Nanobody design against a Bet v I/Major latex protein domain

A proline in one of the target's loops lay against a cluster of CDR1 side chains in the starting nanobody. The target was a Bet v I/Major latex protein domain-containing protein from Pentapetalae. All structures and outcomes here were model predictions, and experiments might show different effects on binding.

Target sequence: MGVVSYNYESTSPFAPARLFKAFVLEADKAWPIAAPRAIKSIEVEANPGPGSIVKINFVEGLPFQYMKHHIGGHDENKFSYSYSLTEGGPLGDKLEKINYENKFEVAVGGGSVCKSTD

Starting nanobody: QVQLVESGGGLVQAGGSLRLSCAASGFTEYAIAFYWYRQAPGKEREWVAAIDIRGDRTRYADSVKGRFTISRDNAKNTVYLQMNSLKPEDTAVYYCNVFSYGFPPDINFYWGQGTQVTVSA

Here is the predicted structure of the unmutated complex.
Amino acid sequence: MGVVSYNYESTSPFAPARLFKAFVLEADKAWPIAAPRAIKSIEVEANPGPGSIVKINFVEGLPFQYMKHHIGGHDENKFSYSYSLTEGGPLGDKLEKINYENKFEVAVGGGSVCKSTD
Amino acid sequence: QVQLVESGGGLVQAGGSLRLSCAASGFTEYAIAFYWYRQAPGKEREWVAAIDIRGDRTRYADSVKGRFTISRDNAKNTVYLQMNSLKPEDTAVYYCNVFSYGFPPDINFYWGQGTQVTVSA
């Protein structure tokens, strides 16, 4: 099967390296600042990096209260990052594992394009 | 731009049925789940039902379980709420909500404008 079931892109005025540092290496600081209407806090259950579990706590009033990401790995040279959604989230049930691959690339006209696939 | 448009509300007698629709446009292939919420006059908005992006899994608030069914048509990017055995306490403005989740955290909630459901005794 050669069909990619999900592709997501977004843009940012910041360079790929800055985005990678902020949102991958320093996620616990950056995520609540970037999405304050959604994210209340980030908890890392182990040191950041492959094999760690990152719990995303959402603000009150949202459809669900948390999600857990199991970190697969990251590549600082390619500004790429993978994780699995394995617990919590939209229905509050334990989901089938959904794997995401993400990367930051230089955008036409400057800044970055953030690409996410599953 | 993401847009959600609810429809199908109206006035119905207790025991009756209505089917609400929520037509989504803009980014629905990135949505993780769709939700129905409702807000009665003077009350906080409350969650009613949820369905995941694939349509495989559904959840319901206890107050509507067995009476309401959420479904979706991926080809039309439309979510439905079939409401049966309606009661006066189901009277509310019903809102569709979609949660999209990307990376870096591009986390968004989009709400529709709502559709009024009024259930008379």

Numbering ran sequentially along each chain, without an antibody scheme. The proline was target Pro90, met by binder Ile32, Ala33 and Tyr35. CDR2 lay beside target Leu91, while CDR3 reached across a largely aromatic and aliphatic surface that included target Phe23, Phe58 and Tyr83. Each mutant was compared with the parent, meaning the best design up to that point.

The CDR3 mutant Phe99Leu + Tyr101Trp + Gly102Ser + Ile107Thr ranked worse than the starting design. It could not be placed reliably on the target. In the parent, Phe99 had rested against target Phe58 and Phe64, Tyr101 had hydrogen-bonded to target His69, and Ile107 had met target Ile39. Disturbing these contacts together may have been too much, but no single swap could be blamed.

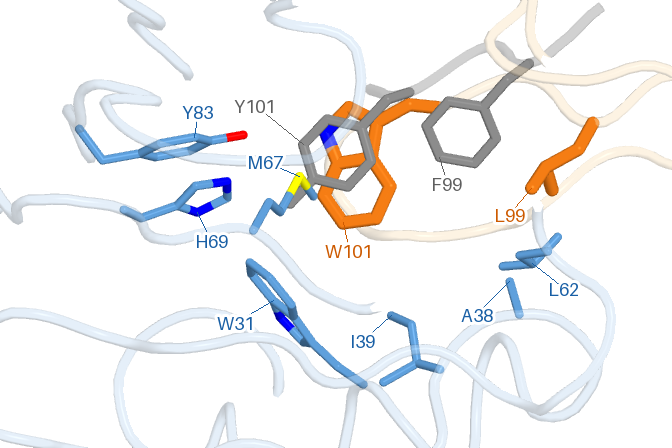
Tyr101Trp and Phe99Leu near target Trp31, Leu62, Met67, His69 and Tyr83, with old side chains in gray, new ones in orange and target residues in blue. Dashes in these pictures mark polar contacts in a single prediction; some don't hold up in repeat predictions, and the text doesn't count them.

Ile107Pro on its own was predicted to impair binding. The parent's CDR3 isoleucine had made a hydrophobic contact with target Ile39, and the mutant had no dependable pose. Proline shortens the side chain and restricts the backbone, either of which might have unsettled this version of the loop.

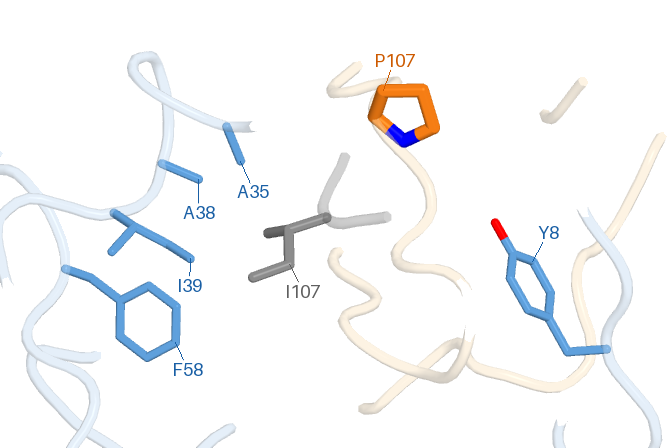
Ile107Pro laid onto the parent's pose, near target Ala35, Ala38, Ile39 and Phe58.

Glu29Ser + Ile32Phe + Phe103Asn ranked about level with the parent, which was retained. In CDR1, Phe32 kept the contact with target Pro90 and added target Met67 and Tyr100, while position 29 remained peripheral. In CDR3, Asn103 only skimmed the surface where phenylalanine had lain against target Tyr81, Asn102 and Phe104. The gains and losses may have cancelled.

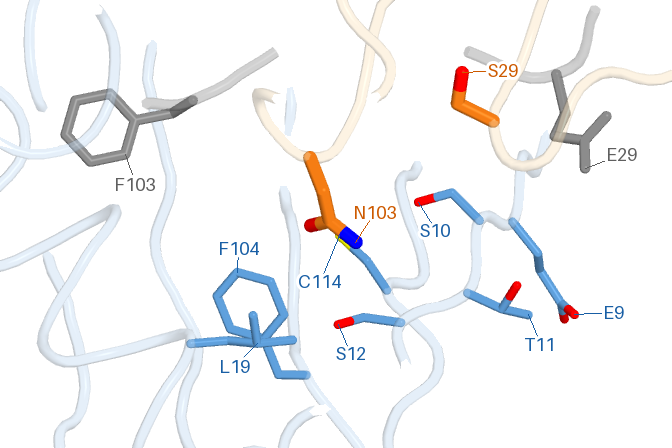
Phe103Asn and Glu29Ser, with the old binder laid onto the new pose, near target Glu9, Ser10, Phe104 and Cys114.

Ala33Glu underperformed in silico. The small CDR1 alanine had sat against target Pro90, and with glutamate the complex could not be modelled with confidence. A longer, charged side chain was plausibly awkward beside that nonpolar ring in this parent.

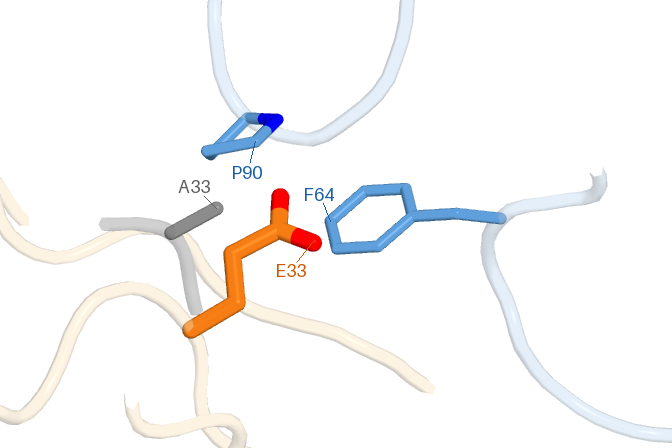
Ala33Glu near target Phe64 and Pro90.

Ile32Phe + Asp106Phe + Ile107Pro was predicted to improve binding and became the parent. The pose shifted. Asp106 had hydrogen-bonded to target Tyr8, whereas Phe106 settled among target Phe23, Trp31, Ala34, Ala35 and Ile39, a nonpolar patch well suited to an aromatic ring. Pro107 now met target Trp31, Phe58 and Met67, and Phe32 moved to target Ile98 and Tyr100. Since Ile107Pro alone had ranked worse, its effect apparently depended on its partners, though their separate shares were unknown.

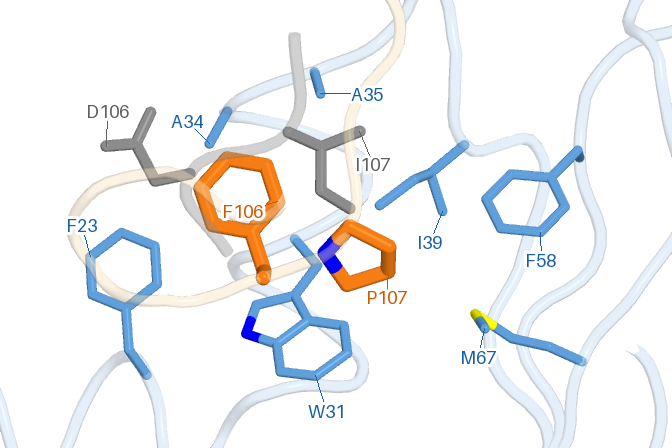
Ile107Pro and Asp106Phe among target Phe23, Trp31, Ala34, Ile39, Phe58 and Met67.

With Asp52Arg in CDR2, the ranking was essentially unchanged and the parent stayed. Aspartate had touched target Leu91, and the longer arginine reached target Leu95 as well. Nearby, binder Arg54 gained a salt bridge to target Asp118, but the added contacts brought no clear predicted benefit.

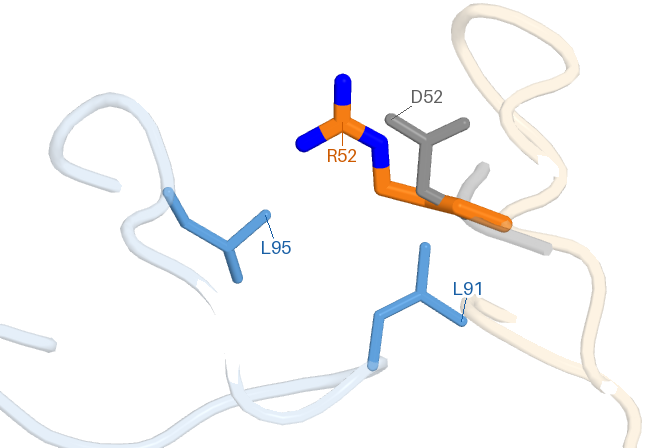
Asp52Arg beside target Leu91 and Leu95.

Gly102Pro outperformed the parent in silico and was carried forward. The CDR3 glycine had made no lasting contact, while proline lay against the ring of target Tyr100. Binder Phe32 moved from that tyrosine to target Pro90, and binder Arg54 paired with target Asp118, although binder Arg57 lost its salt bridge to target Asp93. Proline may have helped both by adding nonpolar surface and by stiffening the loop.

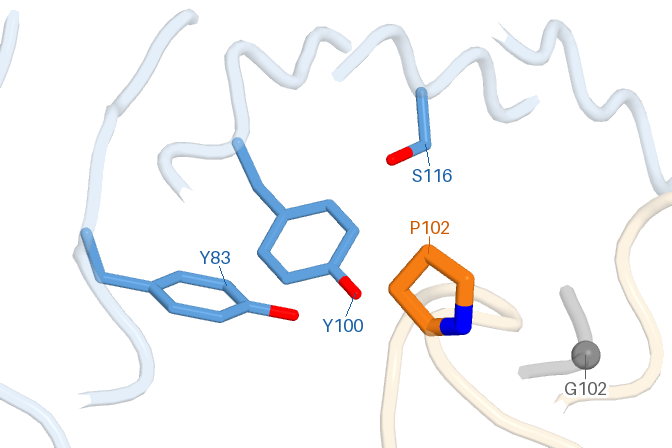
Gly102Pro, with the old binder laid onto the new pose, near target Tyr83, Tyr100 and Ser116.

On this new parent, Ala33Glu was expected to hurt badly. Alanine no longer had a steady target contact, and glutamate merely grazed target Pro90, while binder Arg57 gained a hydrogen bond to that proline's backbone. An uncompensated charge near the interface could have been costly, but the contacts did not explain so large a drop.

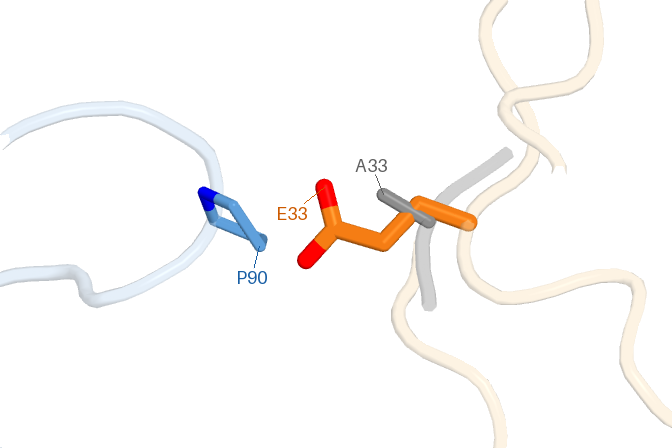
Ala33Glu beside target Pro90.

Thr28Ile + Phe32Asp + Tyr35Pro + Phe99Tyr ranked far worse, and no reliable complex emerged. Thr28 had been marginal, but the other positions all held hydrophobic contacts: Phe32 with target Pro90 and Ile98, Tyr35 with target Pro63, and Phe99 with target Phe64, Met67 and Pro90. Added charge and polarity probably suited these surfaces poorly, and proline at 35 may have distorted the nanobody's strand. The effects could not be separated.

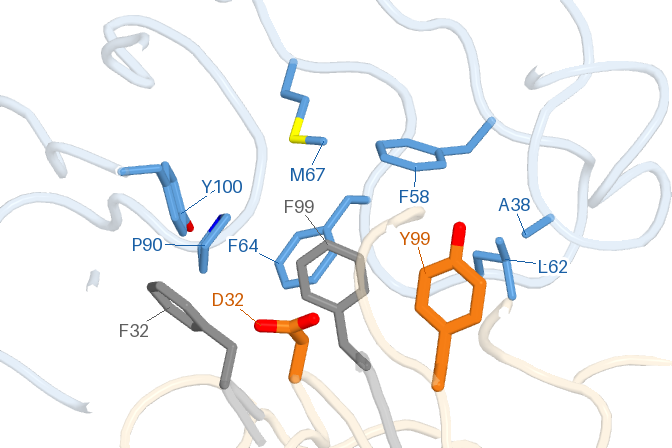
Phe99Tyr and Phe32Asp near target Phe58, Phe64, Met67, Pro90 and Tyr100.

The single swap Pro107Phe was predicted to impair binding severely. Proline had fitted against target Trp31, Ile39 and Met67. Phenylalanine kept the latter two and reached target Ile56 and Phe58, but left Trp31. Elsewhere in CDR3, Tyr101 lost target Leu85, Pro102 lost target Tyr100 and Pro105 lost target Phe104. The bulkier residue seemed to find its own contacts at the expense of the rest of the loop.

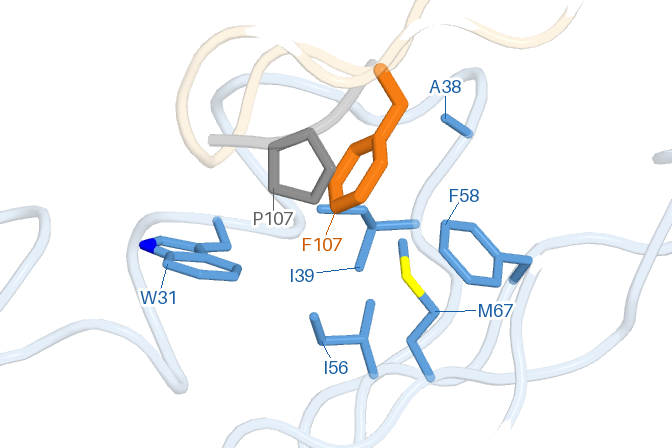
Pro107Phe among target Trp31, Ile39, Ile56, Phe58 and Met67.

Ala33Glu + Asp52Arg + Asn108Asp ranked below the parent. Where Asp52 had made no steady contact, Arg52 hydrogen-bonded to the backbone of target Pro90 and formed a salt bridge with target Glu96. Glu33 and Asp108 only brushed the target. Meanwhile, binder Tyr101 lost target His69 and Leu85, and binder Pro102 lost target Tyr100. Those CDR3 losses may have outweighed the new polar contacts.

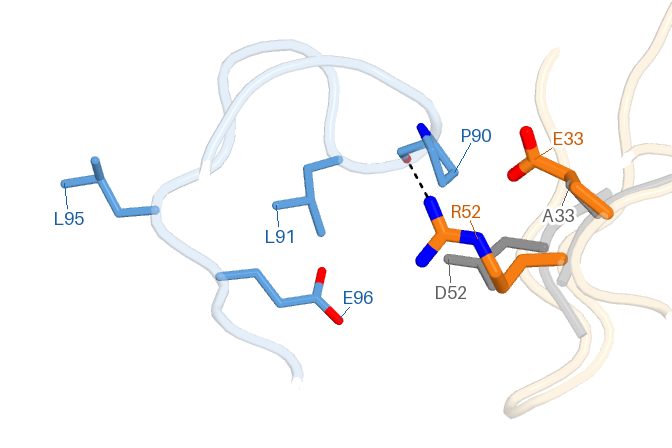
Asp52Arg and Ala33Glu near target Pro90, Leu91, Leu95 and Glu96.

Phe103Gly was expected to help, and this mutant became the parent. The CDR3 phenylalanine had leaned on target Tyr8, and glycine made no steady contact in its place. However, binder Phe99 gained target Phe58 and binder Pro102 gained target Ser116. Removing the ring, or freeing the backbone between two prolines, may have let the neighbouring residues seat better.

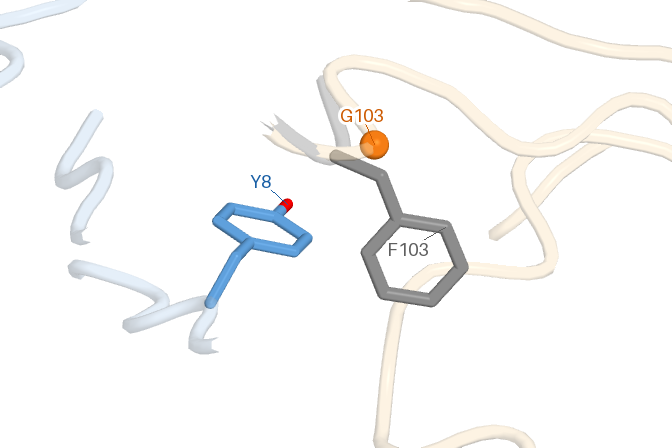
Phe103Gly beside target Tyr8.

Tyr35Trp underperformed by a wide margin in silico. The CDR1 tyrosine had rested on target Pro63, and the tryptophan mutant yielded no trustworthy pose. Both residues are aromatic, so the larger indole or the missing hydroxyl may have been the problem.

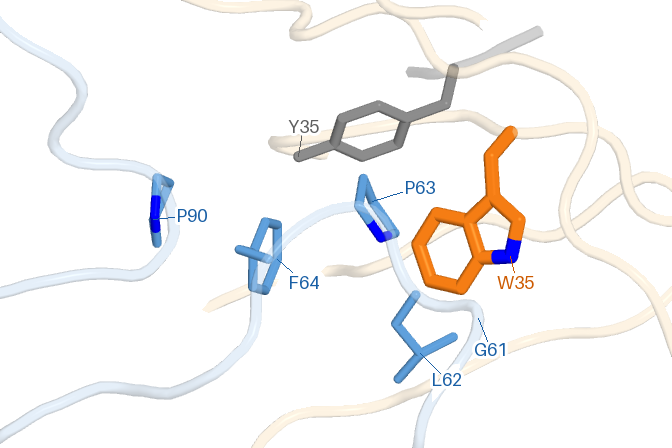
Tyr35Trp near target Gly61, Leu62, Pro63, Phe64 and Pro90.

Glu29Ser + Ala33Glu + Asp52Arg + Asp56Gly ranked better, and all four swaps were carried forward. Arg52 gained a hydrogen bond to the backbone of target Pro90. Ser29, like the glutamate before it, stayed at the rim near target Tyr8, and positions 33 and 56 had no steady target contact before or after. Binder Asn108 gained target Ala35, while binder Arg57 came close to the like charge of target Lys94. Glu33, unfavorable in earlier mutants, may have been tolerated because it now stayed clear of target Pro90 and two other acidic residues were gone. No swap could be credited individually.

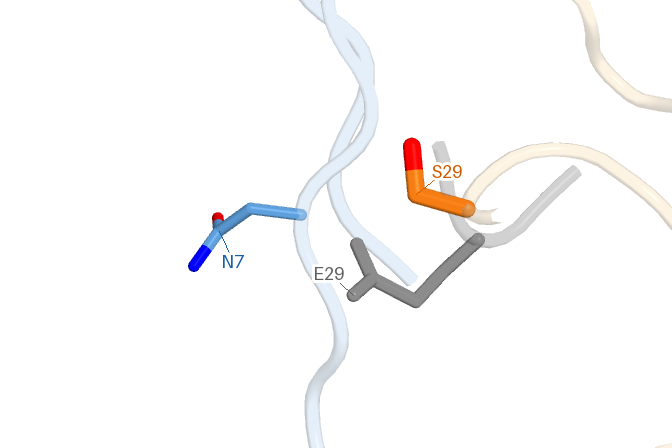
Glu29Ser near target Asn7.

Pro104Met made little difference to predicted binding and was not kept. The CDR3 proline had lain against target Tyr8, Cys114, Lys115 and Ser116. Methionine retained Cys114 and otherwise turned to target Tyr81, Asn102 and Phe104. Both residues made a backbone hydrogen bond to target Ser10, so the swap appeared to trade one set of side-chain contacts for a comparable one.

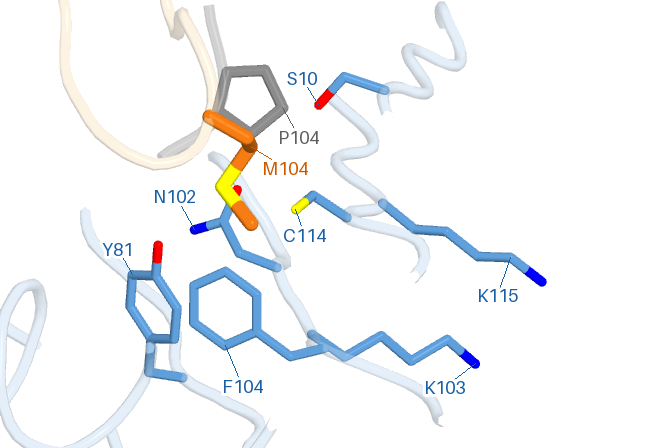
Pro104Met near target Ser10, Tyr81, Asn102, Phe104 and Cys114.

For Phe32Leu + Pro102Leu + Phe106Trp + Phe109Trp, the prediction was a large loss of binding. The mutant's position on the target was uncertain. Every replaced residue had been engaged, including Phe106 at target Phe23 and Trp31, and Phe109 at target Ala38, Phe58, Leu62, Pro63 and Phe64. All the swaps stayed hydrophobic, which suggested that shape mattered too, without showing which was responsible.

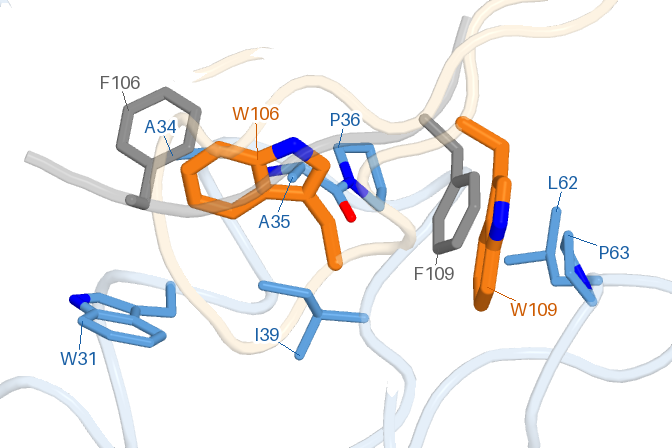
Phe106Trp and Phe109Trp laid onto the parent's pose, near target Trp31, Ala34, Ile39, Leu62 and Pro63.

Ser29Asn ranked about the same as the parent, which stayed in place. Serine had only grazed target Tyr8, and asparagine lightly touched target Asn7 and Tyr8. This edge of CDR1 seemed indifferent to the choice between small polar residues.

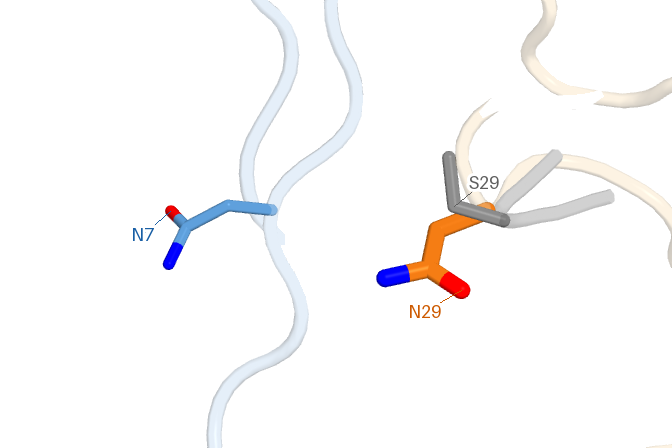
Ser29Asn near target Asn7.

The best design overall carried Glu29Ser + Ile32Phe + Ala33Glu + Asp52Arg + Asp56Gly + Gly102Pro + Phe103Gly + Asp106Phe + Ile107Pro. It ranked far better than the starting nanobody, and its interface was predicted with confidence.

Final nanobody: QVQLVESGGGLVQAGGSLRLSCAASGFTSYAFEFYWYRQAPGKEREWVAAIRIRGGRTRYADSVKGRFTISRDNAKNTVYLQMNSLKPEDTAVYYCNVFSYPGPPFPNFYWGQGTQVTVSA

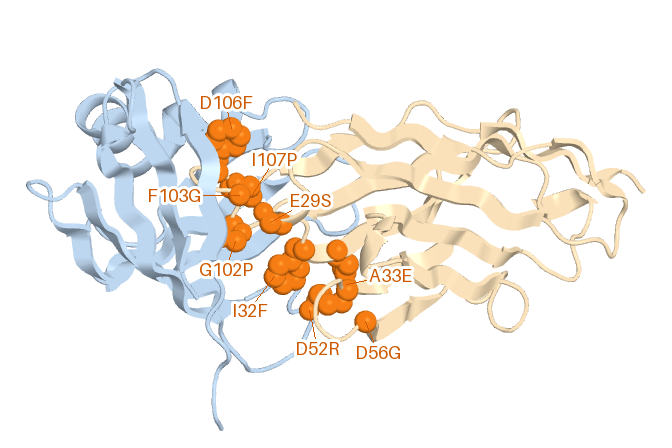
The whole final complex, with the target in pale blue, the binder in pale orange and side chains that differ from the start as orange spheres.

The predictions favored a hydrophobic, closely fitted CDR3. Binder Phe106 covered the helical patch at target Phe23, Trp31, Ala34 and Ala35, with a compact Pro107 beside it. Binder Phe99 and Phe109 shared the surface around target Phe58 and Phe64, and binder Tyr101 supplied a ring and a hydrogen bond at target His69. Proline was preferred at binder position 102, against target Tyr100, and glycine over phenylalanine at 103. Position 104 accepted either proline or methionine, with its backbone bonded to target Ser10.

Outside CDR3, the favored design placed binder Phe32 against target Pro90 and Ile98, and binder Tyr35 against target Pro63. Binder Arg52 and Arg54 provided polar contacts with the target's Pro90 backbone and Asp118, although Arg52 had brought no clear gain when tested alone. The predictions argued against tryptophan at binder position 35, phenylalanine at 107, and introducing Pro107 or Glu33 without accompanying swaps. They also gave no support to replacing several well-seated hydrophobic residues at once.